# Fitting a nanobody to a four helix bundle protein

A protein surface that mixes hydrophobic and acidic side chains poses two problems at once: a binder must shield the nonpolar groups from water while leaving the carboxylates solvated or paired. This site, on a four helix bundle protein from Acidobacteriota, set helical alanines and leucines beside glutamates and loop backbone.

Target sequence: MTRTRHYRDLIAWQKSMELARAIYGASEEFPKSETFGLRMQLRRSAVSVASHIADGHGRLTDVENRKCLSAARGALNELQTQTELATSLSFIAPALAEQLLDLSVEVAKLMNGLLGVLEKETR

Starting nanobody: QLQLVESGGGLVQAGGSMRLSCAASGSIIGYLMGWHRQAPGKQRELVAAILGVVTVYDDSVKGRFTISRDNTKNTVYLQMNSLKVEDTAVYYCARLTGSGKTALYWGQGTQVTVSS

Computed backbone of the complex, before any changes:
Amino acid sequence: MTRTRHYRDLIAWQKSMELARAIYGASEEFPKSETFGLRMQLRRSAVSVASHIADGHGRLTDVENRKCLSAARGALNELQTQTELATSLSFIAPALAEQLLDLSVEVAKLMNGLLGVLEKETR
Amino acid sequence: QLQLVESGGGLVQAGGSMRLSCAASGSIIGYLMGWHRQAPGKQRELVAAILGVVTVYDDSVKGRFTISRDNTKNTVYLQMNSLKVEDTAVYYCARLTGSGKTALYWGQGTQVTVSS
Repeated sequence: MTRTRHYRDLIAWQKSMELARAIYGASEEFPKSETFGLRMQLRRSAVSVASHIADGHGRLTDVENRKCLSAARGALNELQTQTELATSLSFIAPALAEQLLDLSVEVAKLMNGLLGVLEKETR
Repeated sequence: QLQLVESGGGLVQAGGSMRLSCAASGSIIGYLMGWHRQAPGKQRELVAAILGVVTVYDDSVKGRFTISRDNTKNTVYLQMNSLKVEDTAVYYCARLTGSGKTALYWGQGTQVTVSS
């Protein structure tokens, strides 16, 4: 049985980091009035996705890992909502938002795959 | 302050190819970089943008143009294939806002002329 030794080897983590970097770039020039508003919230959500994936990988049990992945999925839903809101406010171009949301869907699929593996291994 | 210098423009026949380069005076990592173009008598329009693995293209160039970057050289590229007379414009490199319509920094532009 081969398991991933470090969270850096998780594709879900790698993609979530790509997503977070993209979110930082897309939100860099939001209006200054949003520095502690939508810009901060969106970036916090993006960081939380990757952080929860890494945290879960470090847990001692599959049950605790699944709880962290569930939290990561929650943060991803927040990120998607905030991206759609930013787009509706014209802070993010619709074509860029489409690409960001597509990348976020890839992260969701990868996390669901991890959850499926953990469910099969739980007694 | 970021400076952007375009190169690679010129004259090309319709159906031909051309690669534009944009050398940045500093790191482009983490920023939305891209190309606008402005044809005579027309408004400047977004052509393509890149942010990490994410790319965006105007519908008129999708499938023909490819944006890429080399972070170690702080350079953004626009590969333009199957060029049409309608692609004739001054092409500007930019560090763009998330809206893609405005930029923090613009290059001076490079002329691309496509002859029939």

All structures and binding outcomes here came from computation, and none was measured. Residues are numbered sequentially along each chain, without an antibody numbering scheme. Every edit was made in the nanobody, and each variant was built on and compared with the best design so far, called the reference.

Variant 1. Val56→Tyr/Arg95→Lys changed a CDR2 valine resting on target Ala95 and Leu96, and a CDR3 arginine salt-bridged to target Glu28 and Glu29. Predicted affinity was severely compromised. No reliable binding pose emerged. Tyrosine may have been too bulky or lysine too short, but the effects could not be separated.

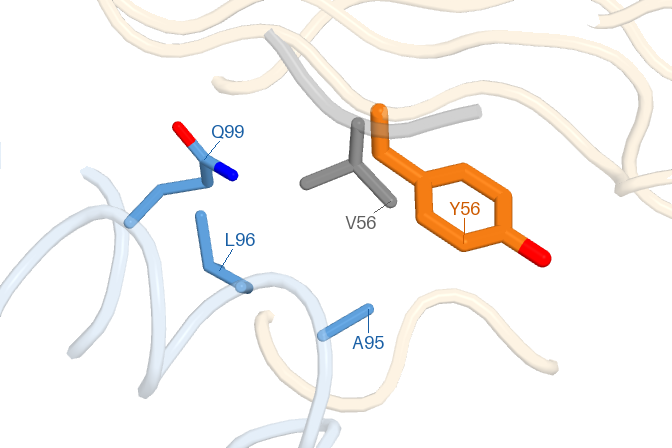
Val56→Tyr near target Ala95, Leu96 and Gln99, with the old side chain gray, the new one orange and target residues blue. Only one of the repeated predictions is pictured each time, with dashes for its possible hydrogen bonds; the description keeps to bonds found in a majority of the models.

Variant 2. Tyr31→Phe/Leu32→Phe altered two CDR1 residues that grazed target Glu28 and Leu96, respectively. Once these edits were made, the modelled interaction was badly undermined. The nanobody could not be placed with confidence, so no new contacts explained the loss.

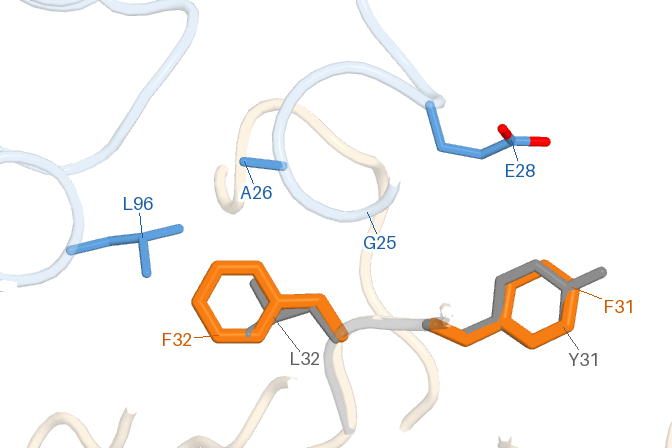
Tyr31→Phe/Leu32→Phe overlaid on the reference pose, near target Glu28 and Leu96.

Variant 3. Leu32→Met changed only the residue brushing target Leu96. Predicted binding dropped, and the pose was uncertain. Despite its light contact, branched leucine may have supported the nanobody's binding surface better than flexible methionine.

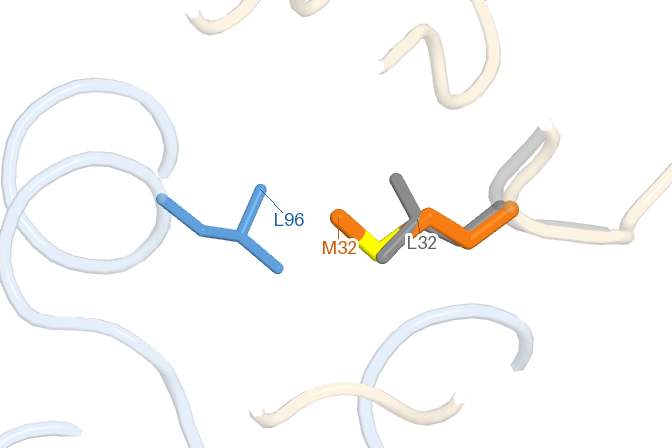
Leu32→Met beside target Leu96.

Variant 4. Ser99→Leu/Leu104→Met replaced a CDR3 serine, whose backbone hydrogen-bonded to that of target Phe91, and a leucine lying against target Glu29. The pair left the expected hold far looser. Without a dependable pose, crowding at the target loop was only one possible cause.

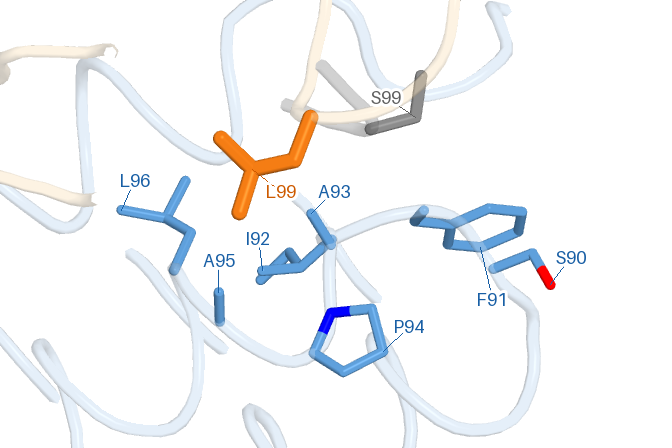
Ser99→Leu overlaid on the reference pose, near target Ser90 through Leu96.

Variant 5. Tyr31→Pro/Leu32→Ser returned to the residues skimming target Glu28 and Leu96. Computed affinity suffered greatly, and no clear pose formed. Proline restricts the backbone and serine removes hydrophobic bulk, so either could have disturbed CDR1.

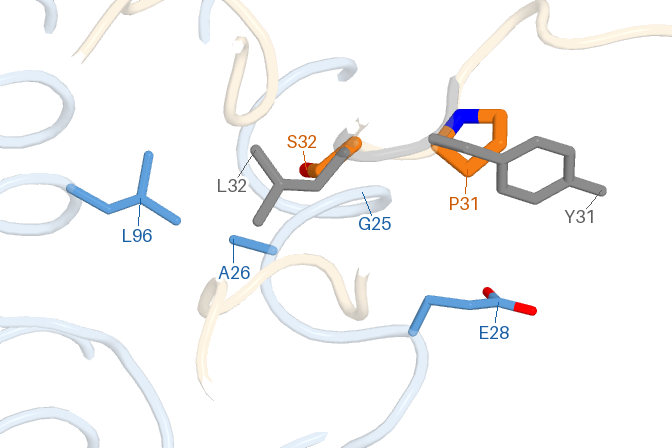
Tyr31→Pro/Leu32→Ser overlaid on the reference pose, near target Glu28 and Leu96.

Variant 6. Gly98→Met/Ser99→Thr changed the residues sharing backbone hydrogen bonds with target Ala93 and Phe91, respectively. With both edits made, the predicted interaction was weakened. The pose was unreliable, perhaps because one of the larger side chains hindered the close approach that backbone pairing requires.

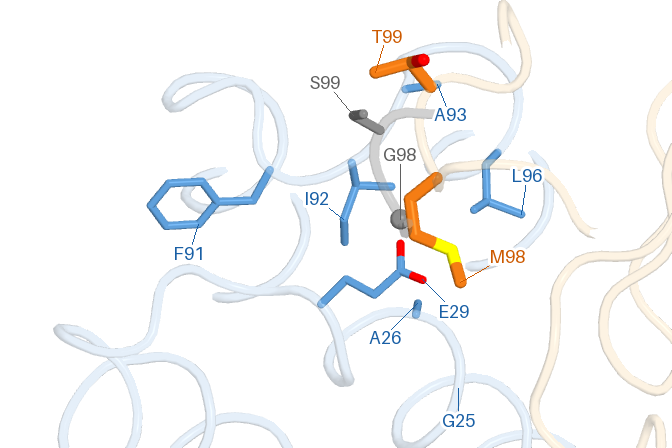
Gly98→Met/Ser99→Thr near target Ala26, Glu29, Phe91 and Ala93.

Variant 7. Val54→Glu/Ser99→Phe replaced a CDR2 valine touching target Gln99 and the serine bonded to target Phe91. Modelled binding fell sharply, with no trustworthy pose. An added negative charge near an acidic site and a large ring beside paired backbones were both plausible causes.

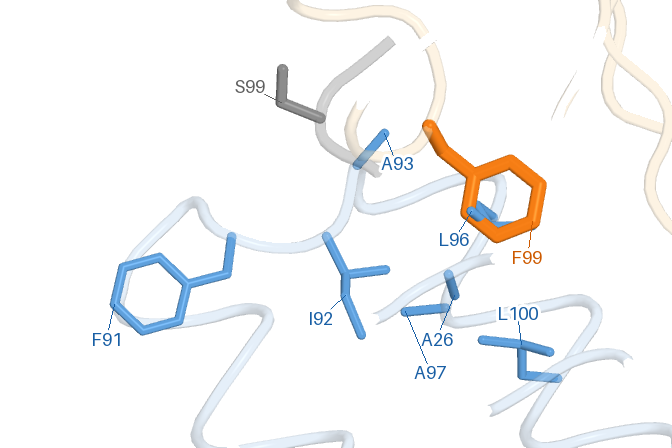
Ser99→Phe overlaid on the reference pose, near target Phe91, Ile92, Ala93 and Leu96.

Variant 8. Gly30→Ala/Arg95→Gln changed a CDR1 glycine that just reached target Gly25 and the arginine paired with target Glu28 and Glu29. The edits left the predicted grip much weaker and the pose unresolved. Neutral glutamine cannot form salt bridges, which may explain the loss, although neither edit at Arg95 had been tested alone.

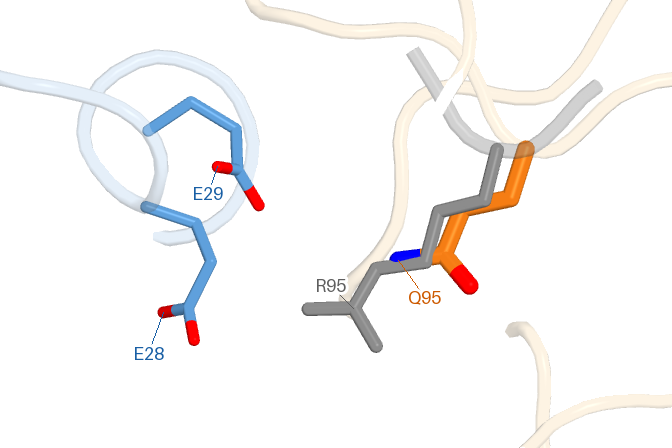
Arg95→Gln beside target Glu28 and Glu29.

Variant 9. Ser99→Phe, at the backbone link to target Phe91, was now made alone. Expected affinity was heavily compromised, and no convincing pose appeared. This edit was thus enough to account for variant 7, probably because the position had little room for bulk.

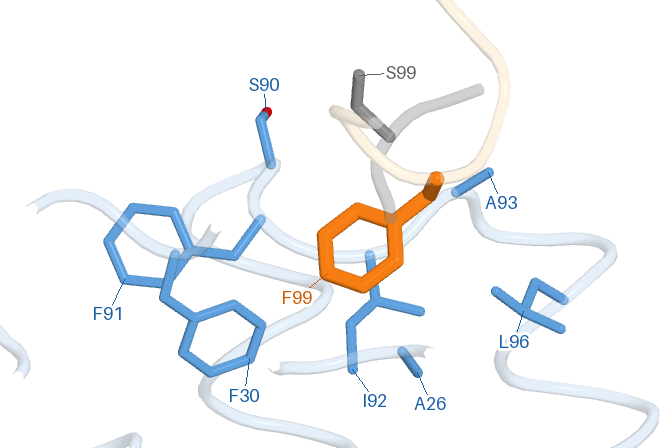
Ser99→Phe overlaid on the reference pose, near target Phe30, Ser90, Phe91 and Ile92.

Variant 10. Tyr31→Phe removed the hydroxyl from the ring grazing target Glu28. Once it was made, the computed interaction stayed about level, and the starting design remained the reference. Phe31 rested against target Glu28. The hydroxyl seemed dispensable, pointing to Leu32→Phe as the likelier problem in variant 2.

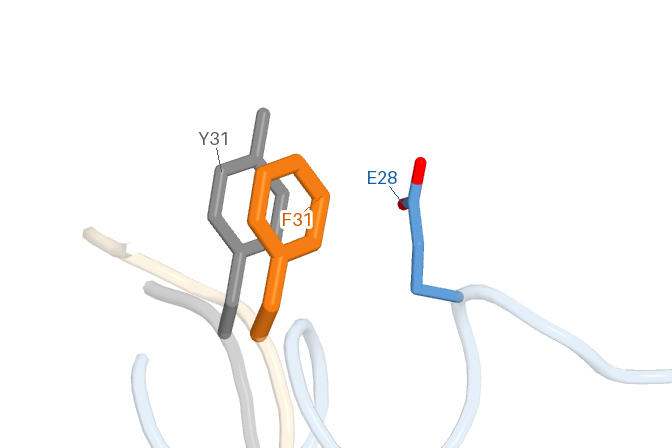
Tyr31→Phe beside target Glu28.

Variant 11. Gly98→Pro replaced the glycine whose backbone bonded to target Ala93. Predicted binding rose, and this variant became the reference. Pro98 kept the hydrogen bond and added packing against target Ala26 and Glu29. Nanobody Leu51 also gained contact with target Leu96, and Ser99 settled against target Phe91. Proline probably stiffened CDR3 in a suitable shape while supplying a compact nonpolar surface, which the long methionine of variant 6 would not have done.

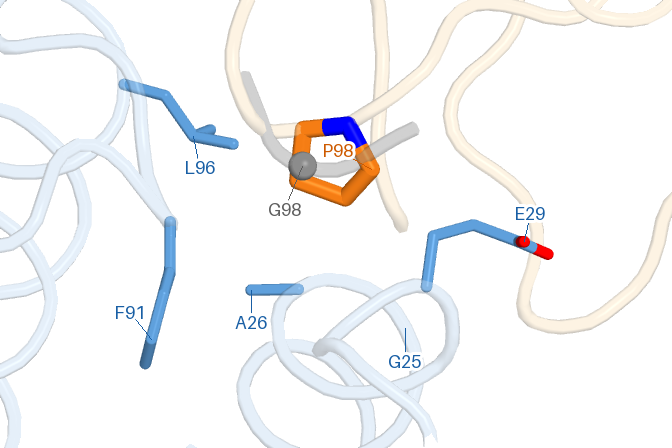
Gly98→Pro near target Ala26, Glu29, Phe91 and Leu96.

Variant 12. Val54→Gly/Leu104→Lys altered the side chains lying against target Gln99 and Glu29, respectively. The pair left the modelled hold far looser, with no credible pose. Lost hydrophobic packing at either position may have outweighed any attraction between lysine and glutamate.

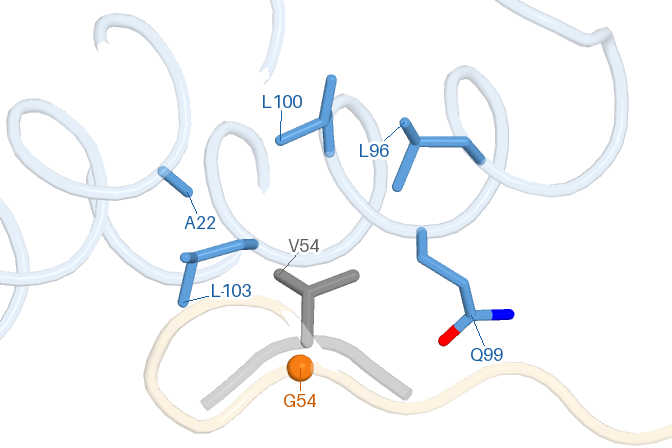
Val54→Gly overlaid on the reference pose, near target Leu96, Gln99 and Leu103.

Variant 13. Gly30→Leu/Val56→Ile enlarged the glycine brushing target Gly25 and the valine on target Ala95 and Leu96. Predicted affinity improved, and both edits joined Pro98 in the reference. Leu30 lightly touched target Arg21, Tyr24 and Gly25, while Ile56 kept valine's partners. Nanobody Val53 and Val54 both gained packing on target Leu103. CDR2 may have seated more snugly, though neither edit could be credited alone.

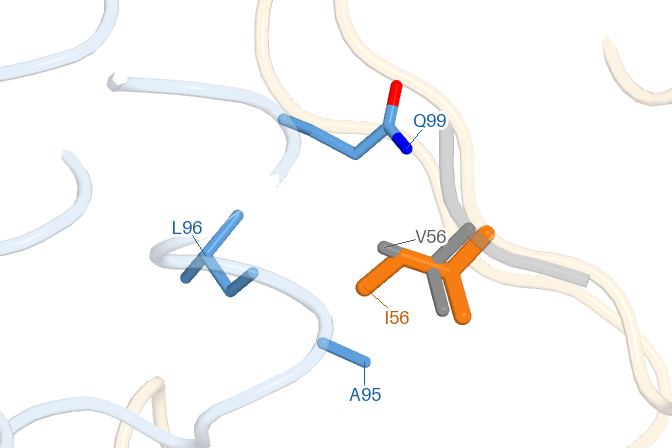
Val56→Ile near target Ala95, Leu96 and Gln99.

Variant 14. Ile29→Ser/Ala103→Pro changed a CDR1 residue and a CDR3 residue, neither in steady contact with the target. Once these edits were made, the modelled interaction was strengthened, and both were carried forward. Neither new residue made a lasting contact, and nanobody Val54 lost its packing on target Leu103. The contacts did not explain the gain, which may have come from loop shape.

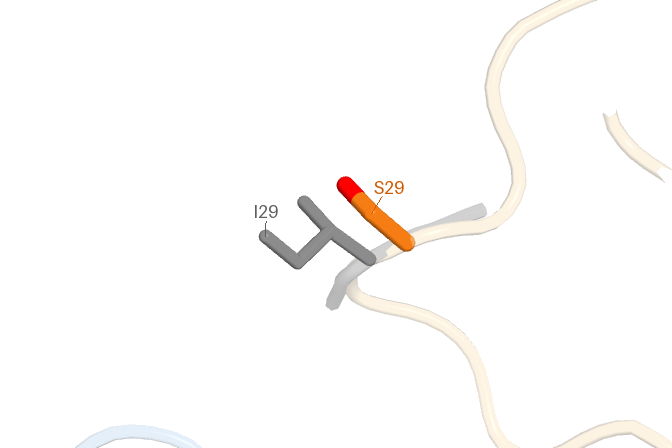
Ile29→Ser, with no target residue close enough to draw.

Variant 15. Thr55→Leu/Gly100→Ile enlarged residues in marginal contact with target Gln99 and Ala93, respectively. Expected binding dropped steeply. Leu55 still only grazed target Gln99, while Ile100 packed against target Ala93 and Pro98 reached target Ile92. However, nanobody Ser99 lost both its hydrogen bond and its packing with target Phe91, and Leu51 lost target Leu96. The new contacts apparently came at the cost of more valuable ones.

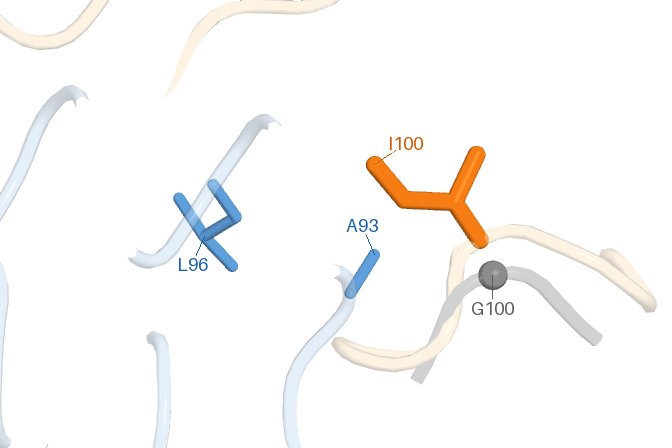
Gly100→Ile near target Ala93 and Leu96.

Variant 16. Val53→Ile/Val54→Ala changed one valine resting on target Glu18 and Leu103 and another on target Gln99. The edits left the predicted hold much looser. Ile53 kept both partners, whereas Ala54 scarcely reached target Gln99. The shorter side chain was the likelier cause, although it was not tested separately.

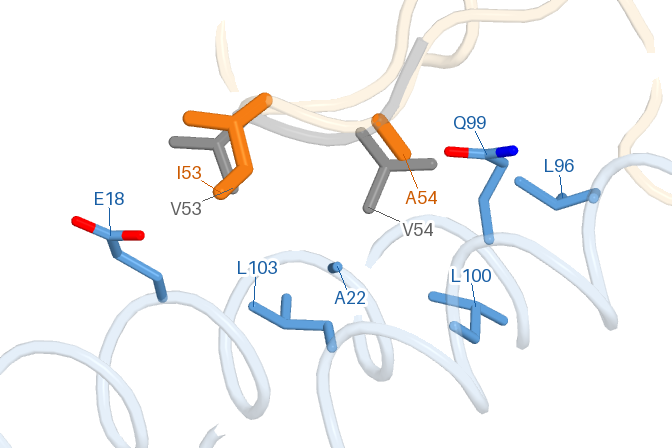
Val53→Ile/Val54→Ala near target Glu18, Gln99 and Leu103.

Variant 17. Val53→Lys put a positive charge at the position touching target Glu18 and Leu103. Computed affinity was compromised. Lys53 lay against target Glu18 and formed a salt bridge with it, but no longer packed on target Leu103. The ion pair probably did not repay the lost hydrophobic contact.

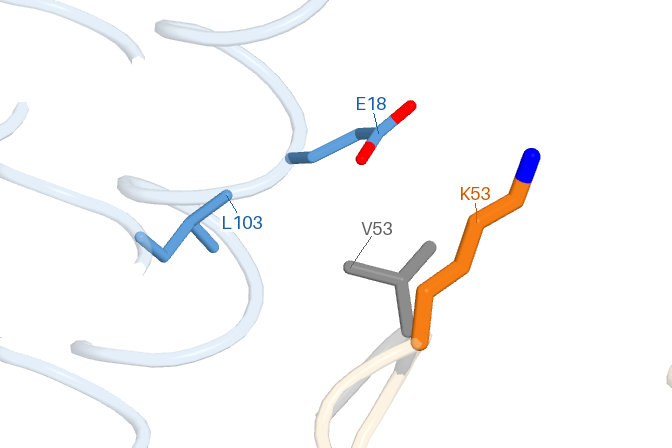
Val53→Lys beside target Glu18 and Leu103.

The best design was variant 14, carrying Ile29→Ser/Gly30→Leu/Val56→Ile/Gly98→Pro/Ala103→Pro. It was predicted to bind far better than the starting nanobody, with a confidently modelled interface.

Final nanobody: QLQLVESGGGLVQAGGSMRLSCAASGSISLYLMGWHRQAPGKQRELVAAILGVVTIYDDSVKGRFTISRDNTKNTVYLQMNSLKVEDTAVYYCARLTPSGKTPLYWGQGTQVTVSS

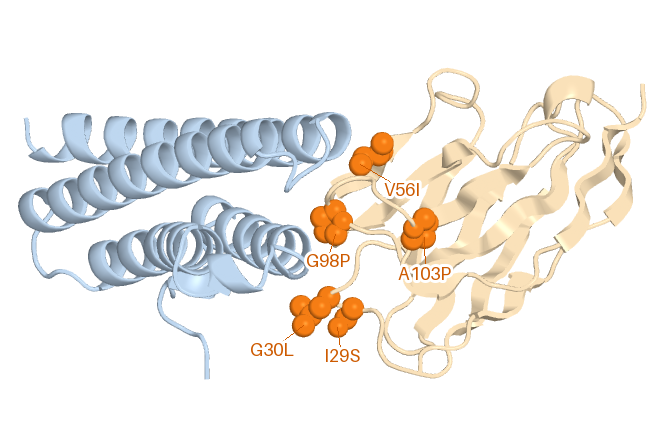
The final complex, with the target pale blue, the nanobody pale orange and side chains that differ from the start as orange spheres.

Against the target's helices, the predictions favored branched aliphatic side chains in CDR2: Leu51 on target Ala22, Gly25, Ala26 and Leu96; Val53 on target Glu18 and Leu103; Val54 on target Gln99; and Ile56 on target Ala95 and Leu96. In CDR3 they favored a rigid Pro98 and a small Ser99, paired with the backbone of target Ala93 and Phe91. Target Glu29 was met by a salt bridge from nanobody Arg95 and packing from Leu104. Nanobody Ser29, Leu30, Ile56 and Pro103 were favored only as members of pairs.

The predictions argued most directly against phenylalanine at nanobody position 99, methionine at 32 and lysine at 53. Paired edits also cautioned against replacing Arg95 or Leu104, shrinking Val54, or adding bulk at Gly100. Overall, they favored compact additions that preserved the existing hydrophobic packing and backbone hydrogen bonds.